# Mutating a minibinder against the toxin RelE

The target is the bacterial addiction module toxin RelE.

Target sequence: MMSFKLFDYRAPSGQNDFKAWTKTLQPAQRSKLNAKLDMLKMLGDALLPQVLTGTDTAGIYKLRVKGNVQLRPMLCSGPINVDREFTLLLGAVEVGGTLKPKNAAAIAAGRKDEVRSDPDKRRIDHERVS

Starting binder sequence: MSPQEYRDQMEYQRAIIRFIASNERALERNKGLGKEDENEDNRGTIRLLRRLLAESIAFVARETA

Predicted structure:
Amino acid sequence: MMSFKLFDYRAPSGQNDFKAWTKTLQPAQRSKLNAKLDMLKMLGDALLPQVLTGTDTAGIYKLRVKGNVQLRPMLCSGPINVDREFTLLLGAVEVGGTLKPKNAAAIAAGRKDEVRSDPDKRRIDHERVS
Amino acid sequence: MSPQEYRDQMEYQRAIIRFIASNERALERNKGLGKEDENEDNRGTIRLLRRLLAESIAFVARETA
């Protein structure tokens, strides 16, 4: 079995927003996030529907990371190679059943489209923060 | 099943076993700390992982018979 390759969205400025968001997390929460990302790399779509869950926006998923704060990394399959890749699009949290930011799925969908249109500029290999 | 496919499936099984162990350690660390939402998540994750492991074992058994 081949593991999935993870990418991070890269902003027009060149910034890796997901990496920056990950750096703001407390170490215990970041450890839990990294454990779920390790599962995503190895298990991919098999994590549906519990660890990986859909959203109201087609093709946009959230990874469920429990802890002091309920983390919801937003991601998609591919978008270049949907069978072998995931792209981490946005760091979000869930409070009272509602995503923060409230429009997280829409932001993620826009970023997916940016990556699909120009993958060389709009994504980077996932940058783990330990 | 090719030798490479077999090695890939065995790597997949080993990864699942490691993930189960990690979730079991998390349950032990959280014992008595009132983290019931996290504990339910870990238990649900273990159930999923055990199902995936069993499916892989059955798949390998069919493909190497």

All structures and binding outcomes here are computed predictions, not measurements.

## Candidate 1

Do tyrosine in place of the binder's Phe19 and glutamate in place of its Asp37 help or hurt?

Prediction: They hurt badly, and the starting design remains the reference, the best so far. Phe19, on helix 1, rests against the target's Asp38, Met39, Met42 and Leu43, while Asp37, on helix 2, grazes target Lys66. The candidate has no reliable modelled placement. A hydroxyl may suit that largely nonpolar patch poorly, but either mutation could be responsible.

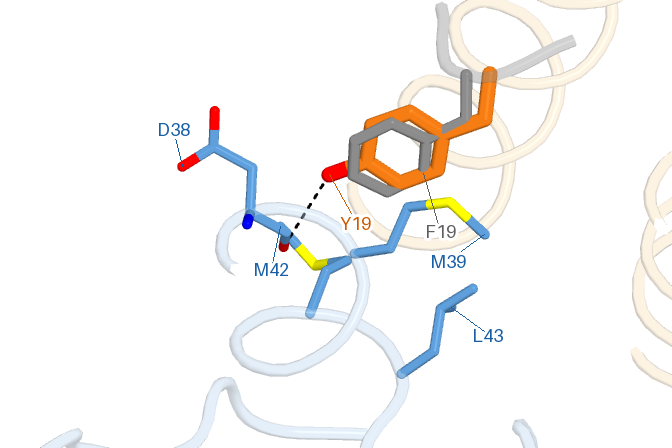
Tyrosine (orange) in place of Phe19 (gray), with target Asp38, Met39, Met42 and Leu43 in blue. Dashes in these pictures mark polar contacts in a single prediction; some don't hold up in repeat predictions, and the text doesn't count them.

## Candidate 2

Does glutamine in place of the binder's Leu49 cost us anything in binding?

Prediction: Yes, a great deal. Leu49, on helix 2, lies against target Met39, and with glutamine the binder's position becomes uncertain. A polar amide is probably a poor partner for the greasy methionine side chain.

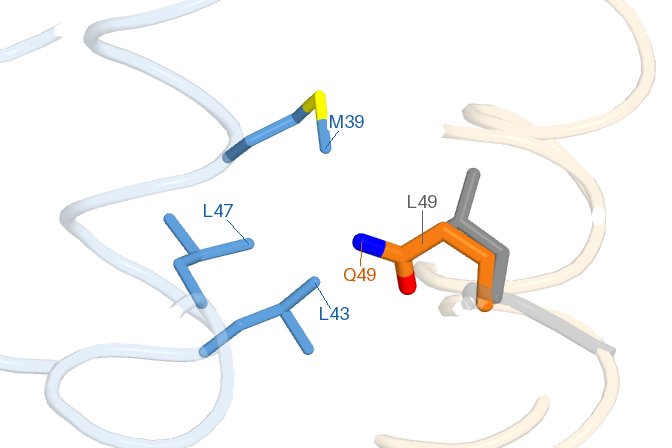
Glutamine in place of Leu49, overlaid on the earlier pose near target Met39, Leu43 and Leu47.

## Candidate 3

Is the binder with arginine in place of Tyr12 better, worse or tied?

Prediction: Far better, and it becomes the reference. On helix 1, tyrosine touches the target's Met1 and Leu43, whereas arginine keeps only Leu43. Arginine's long carbon stem can lie against a leucine while its charged tip stays in water, but the contacts do not explain so large a gain.

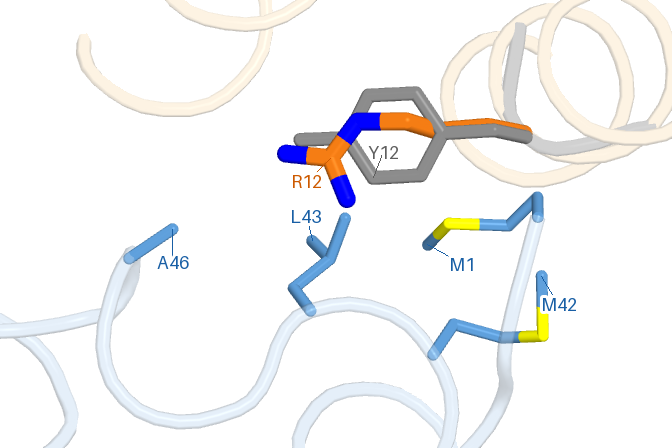
Arginine in place of Tyr12, with target Met1, Met42, Leu43 and Ala46.

## Candidate 4

Would threonine in place of the binder's Glu11 disrupt binding?

Prediction: No, binding looks undisturbed, and the reference keeps Glu11. Both side chains only brush target Met42 from helix 1, which suggests that this exchange has little contact to win or lose.

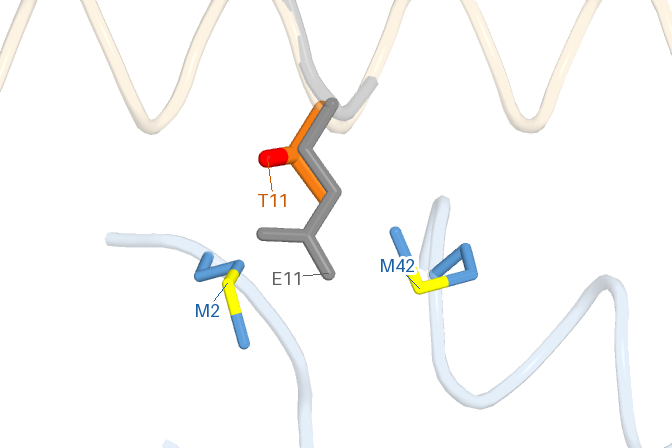
Threonine in place of Glu11, with target Met2 and Met42.

## Candidate 5

Does leucine in place of the binder's Glu5 help or hurt?

Prediction: Neither, and the mutation is not carried forward. This helix 1 position makes no lasting contact with the target as either residue. A nonpolar side chain presumably adds little without a surface to cover.

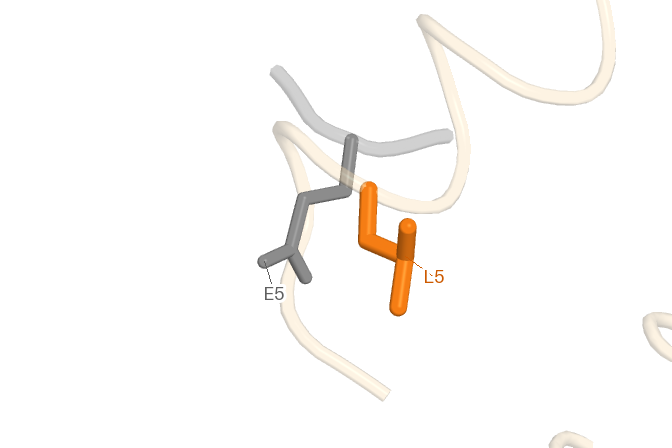
Leucine in place of Glu5, with no target residue near enough to draw.

## Candidate 6

Do leucine in place of the binder's Asn23 and alanine in place of its Gly44 cost any binding?

Prediction: No, binding improves, and both join Arg12 in the new reference. On helix 1, Asn23 has no stable partner, but leucine reaches target Met39. On helix 2, Gly44 only skims target Gln50, while alanine settles against it.

Elsewhere, binder Asp41 gains a hydrogen bond to target Gln50, and binder Thr45 meets target Val51. Less favorably, binder Leu49 loses its packing against target Met39, and binder Lys35 approaches the like charge of target Lys32. Added nonpolar contact and residues that form helices more readily may explain the gain, though neither mutation is tested alone.

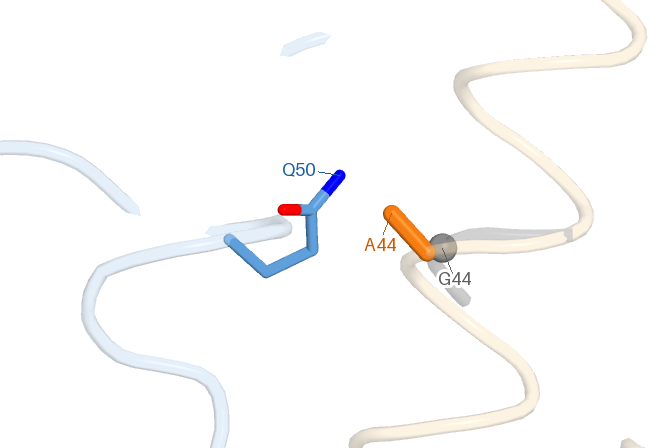
Alanine in place of Gly44, with target Gln50.

## Candidate 7

With glutamine in place of Asp37 and isoleucine in place of Leu49, is the binder better, worse or tied?

Prediction: Far worse, with no dependable bound structure. In the reference, Asp37 now packs against target Lys66 and forms a salt bridge with it, while Leu49 just grazes target Leu43. Removing the charge could matter, as could adding a side chain that branches near the backbone of helix 2. The two effects cannot be separated.

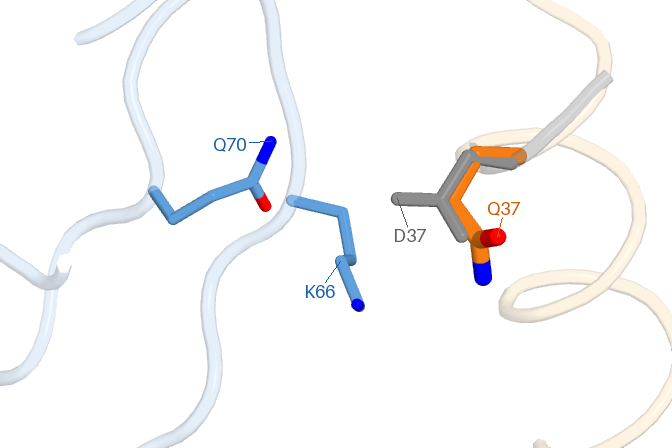
Glutamine in place of Asp37, overlaid on the earlier pose near target Lys66 and Gln70.

## Candidate 8

Would leucine in place of the binder's Phe19 disrupt binding?

Prediction: Yes, severely. The phenylalanine ring spans the target's Asp38, Met39, Met42 and Leu43, and the leucine version cannot be placed with confidence. Since leucine is also nonpolar, the ring's size and flat shape seem to matter as well as its greasiness.

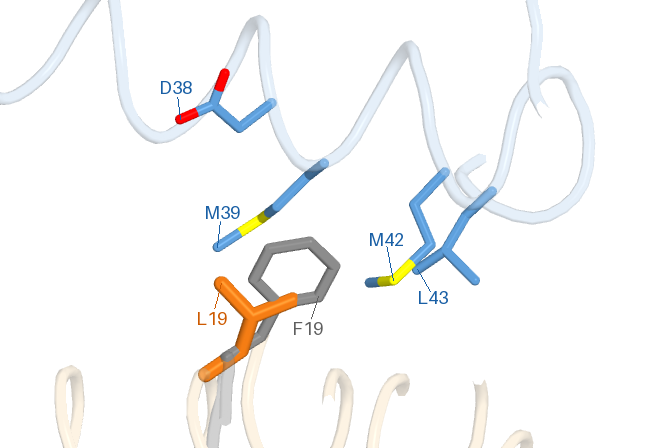
Leucine in place of Phe19, with target Asp38, Met39, Met42 and Leu43.

## Candidate 9

Do isoleucine in place of the binder's Glu11 and glutamine in place of its Glu24 help or hurt?

Prediction: They hurt greatly, leaving the complex uncertain. Both sit on helix 1, where Glu11 now rests against target Met42 and Glu24 has no persistent target partner. Each mutation removes a negative charge, but threonine at position 11 is tolerated in an earlier reference. The contacts offer no clear explanation.

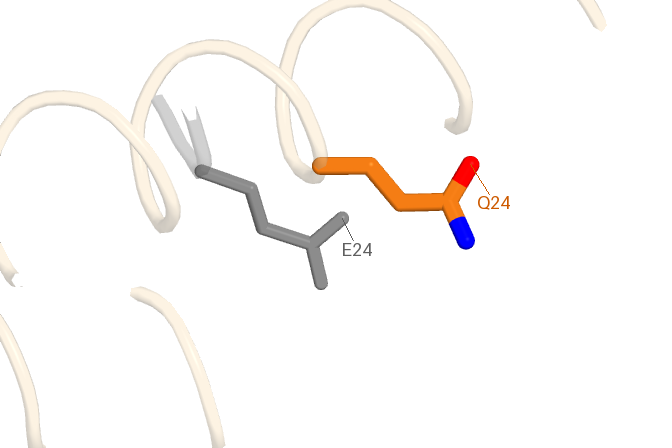
Glutamine in place of Glu24, overlaid on the earlier pose with no target residue near enough to draw.

## Candidate 10

Does isoleucine in place of the binder's Leu48 cost us any binding?

Prediction: Yes, the loss is large. From helix 2, leucine touches the target's Leu47 and Gln50, but isoleucine retains only Gln50. That glutamine also loses its hydrogen bond with binder Asp41 and its packing with binder Ala44. Moving the side chain's branch point appears to unsettle the neighborhood, outweighing any relief as binder Lys35 parts from target Lys32.

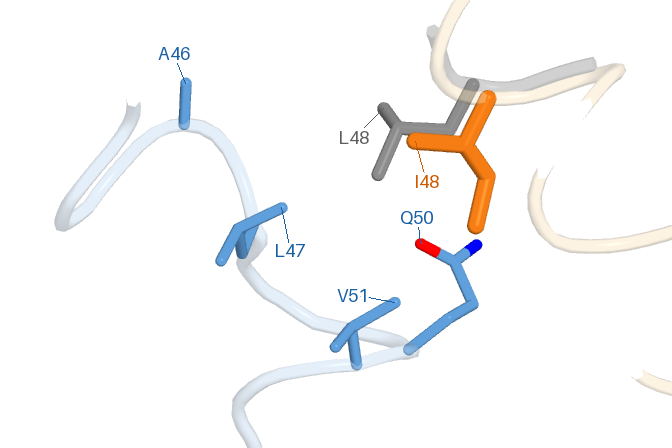
Isoleucine in place of Leu48, with target Ala46, Leu47, Gln50 and Val51.

## Candidate 11

Does the binder with asparagine in place of Asp41 come out better, worse or tied?

Prediction: Much worse. Asp41, on helix 2, forms salt bridges with the target's Lys36 and Arg64, hydrogen-bonds to its Gln50 and leans on its Lys66. Asparagine has nearly the same shape but is neutral, and it yields no trustworthy complex. The negative charge is probably what this basic patch needs.

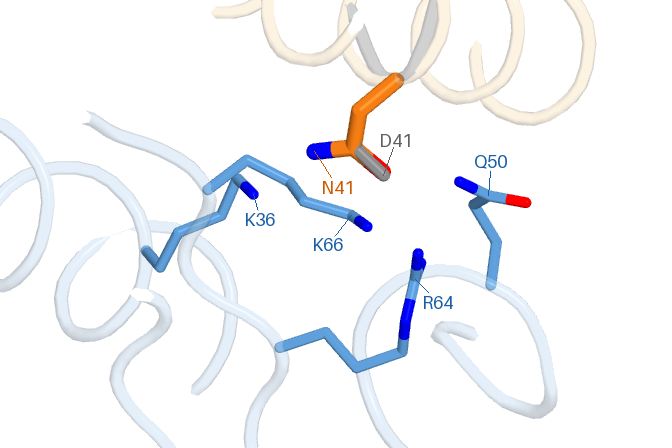
Asparagine in place of Asp41, overlaid on the earlier pose near target Lys36, Gln50, Arg64 and Lys66.

## Candidate 12

Would threonine in place of the binder's Phe19 disrupt binding?

Prediction: Yes, heavily, and no convincing bound arrangement emerges. Threonine is short and partly polar, so it likely cannot cover the target's Met39, Met42 and Leu43 as the ring does.

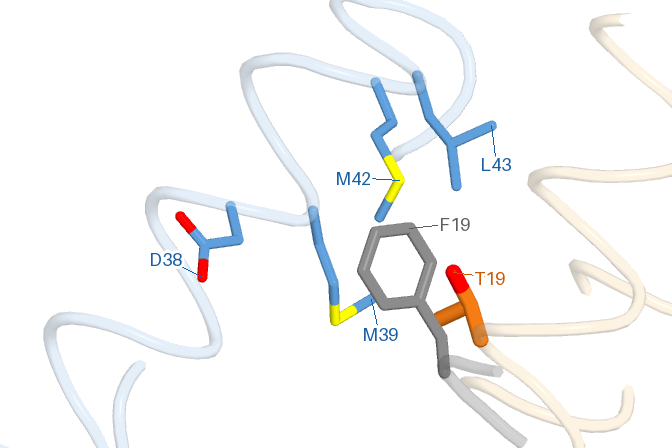
Threonine in place of Phe19, with target Asp38, Met39, Met42 and Leu43.

## Candidate 13

Does aspartate in place of the binder's Leu48 help or hurt?

Prediction: It hurts a great deal. Leucine fits against target Leu47 and Gln50, whereas the aspartate version has no reliable placement. A short, charged group would be costly to bury there. Together with the isoleucine result, this suggests that the site needs both leucine's shape and its nonpolar character.

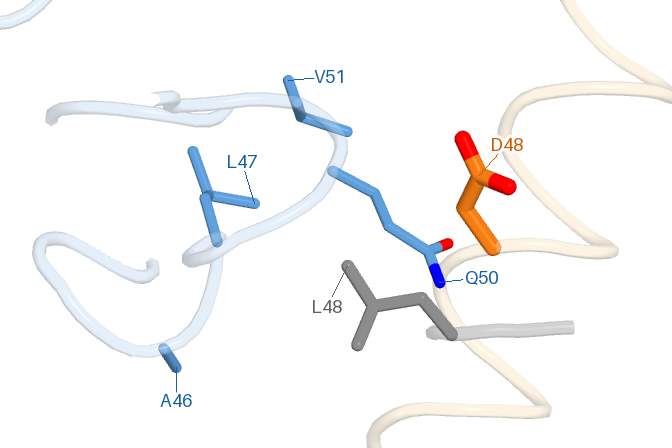
Aspartate in place of Leu48, with target Ala46, Leu47, Gln50 and Val51.

## Candidate 14

Is there a binding cost to glutamine in place of the binder's Ala15 together with glutamate in place of its Phe19?

Prediction: Yes, a steep one, and the binder's position is left in doubt. Ala15 and Phe19, a turn apart on helix 1, both touch target Met42. Glutamine may crowd that spot, while glutamate removes the ring and could repel target Asp38. Other Phe19 replacements fare poorly alone, so this says little about position 15.

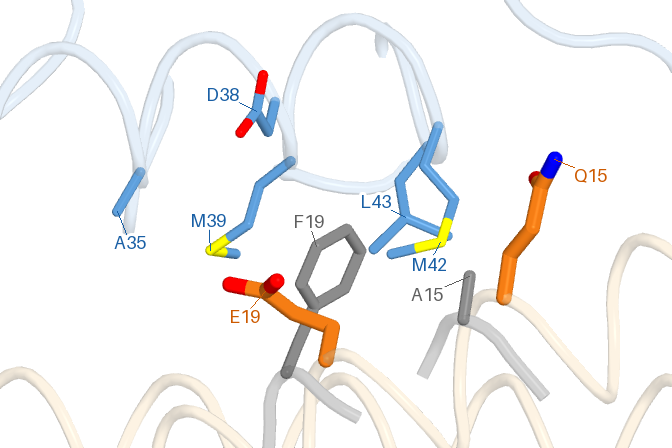
Glutamine in place of Ala15 and glutamate in place of Phe19, with target Asp38, Met39, Met42 and Leu43.

## Candidate 15

With methionine in place of Leu23 and glycine in place of Leu52, is the binder better, worse or tied?

Prediction: Far worse, without a credible bound structure. In the reference, Leu23 meets target Met39 and Leu52 covers target Ala46. Glycine removes a side chain and may loosen helix 2, while flexible methionine may fit less snugly than leucine. Either could contribute.

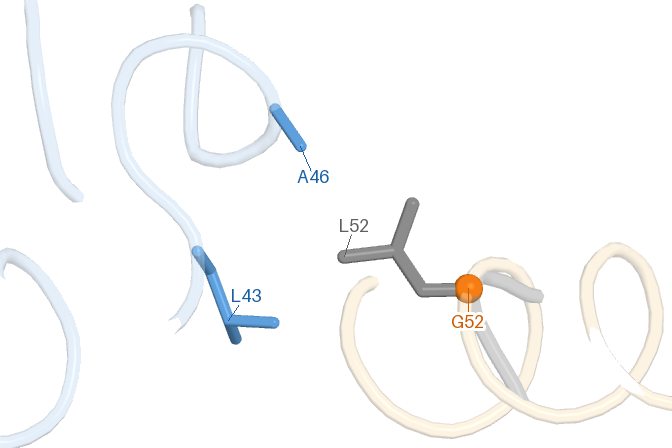
Glycine in place of Leu52, overlaid on the earlier pose near target Leu43 and Ala46.

## Candidate 16

Would tryptophan in place of the binder's Glu38 disrupt binding?

Prediction: Yes, sharply. Glu38, on helix 2, forms a salt bridge with target Lys32, and the candidate cannot be positioned reliably. Tryptophan cannot supply that charge pairing, and its bulk may also be hard to accommodate.

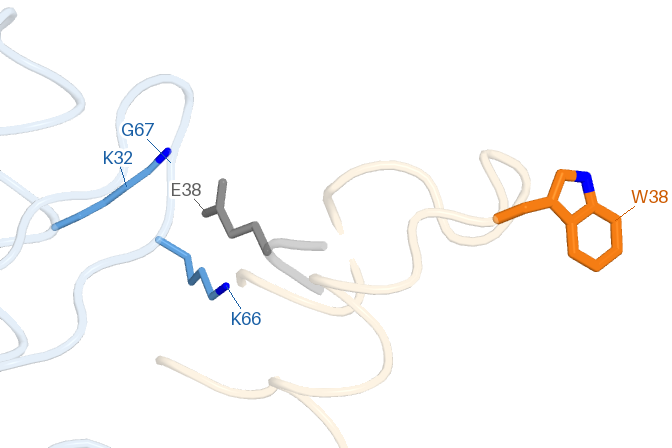
Tryptophan in place of Glu38, overlaid on the earlier pose near target Lys32, Lys66 and Gly67.

## Candidate 17

Does asparagine in place of the binder's Thr45 help or hurt?

Prediction: It hurts badly. Thr45, on helix 2, nestles against the target's Met39 and Val51, while asparagine leaves the complex poorly defined. Threonine's methyl group probably suits these nonpolar neighbors better than an amide does.

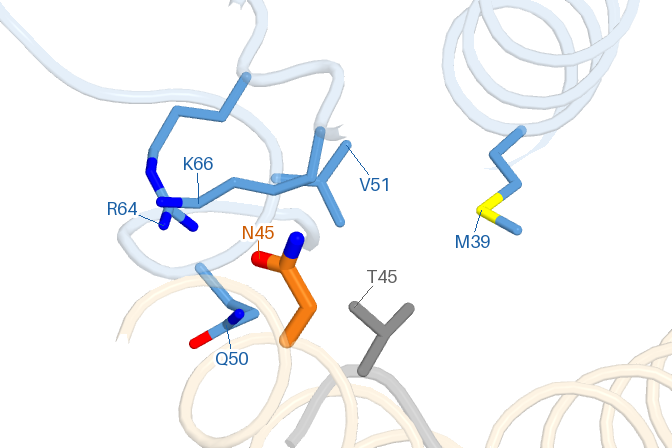
Asparagine in place of Thr45, overlaid on the earlier pose near target Met39, Gln50 and Val51.

## Candidate 18

Does serine in place of the binder's Ala44 cost us anything in binding?

Prediction: Yes, a lot. Alanine sits against target Gln50, but serine hardly touches it, and the hydrogen bond from binder Asp41 to that glutamine disappears. Binder Lys35 also moves clear of target Lys32, without rescuing the result. The added hydroxyl seems to disturb a close fit around the glutamine.

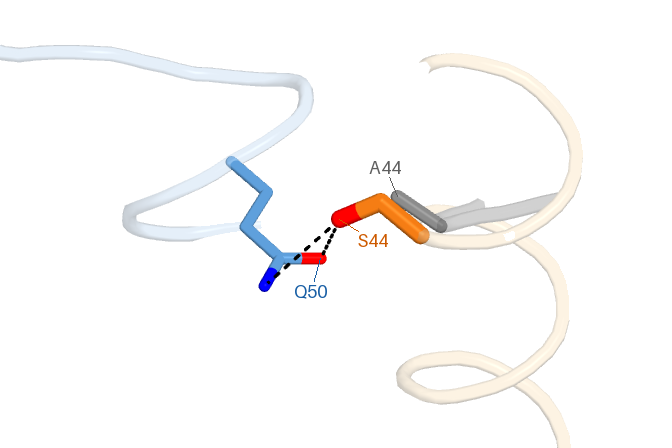
Serine in place of Ala44, with target Gln50.

## What does RelE want from a binder?

The best design is candidate 6, predicted to bind far better than the start. It carries arginine in place of Tyr12, leucine in place of Asn23 and alanine in place of Gly44.

Final binder sequence: MSPQEYRDQMERQRAIIRFIASLERALERNKGLGKEDENEDNRATIRLLRRLLAESIAFVARETA

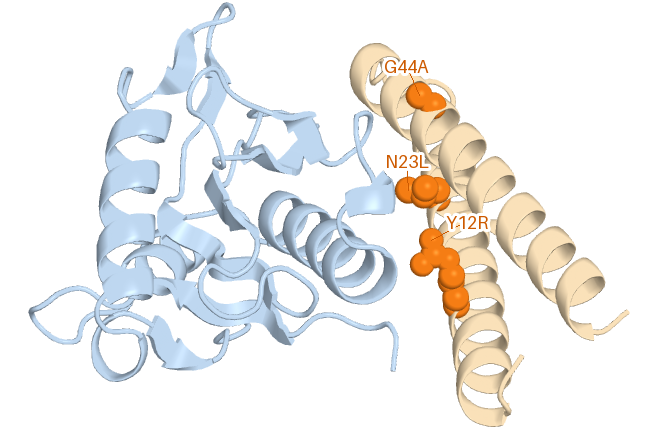
The final complex, with the target pale blue, the binder pale orange and the side chains that differ from the start as orange spheres.

The predictions favor well-fitted nonpolar cover for the target's Met39, Met42 and Leu43. On binder helix 1, this centers on phenylalanine at position 19, flanked by Ala15, Ile16 and Leu23. Arginine is strongly favored over tyrosine at position 12, for reasons the contacts leave open.

On binder helix 2, they favor a small Ala44, a methyl-bearing Thr45 and leucine specifically at position 48, around the target's Leu47, Gln50 and Val51. They also favor keeping binder Leu49 and, less certainly, Leu52. The target's Lys32, Lys36, Arg64 and Lys66 call for acidic partners, most clearly binder Asp41, then Glu38, with Asp37 supported only by its contacts and paired mutations.

The predictions argue against replacing the binder's Phe19 ring, neutralizing those acids or putting polar groups at its nonpolar contacts. Even exchanges between similar side chains can carry a large predicted cost where the fit is close.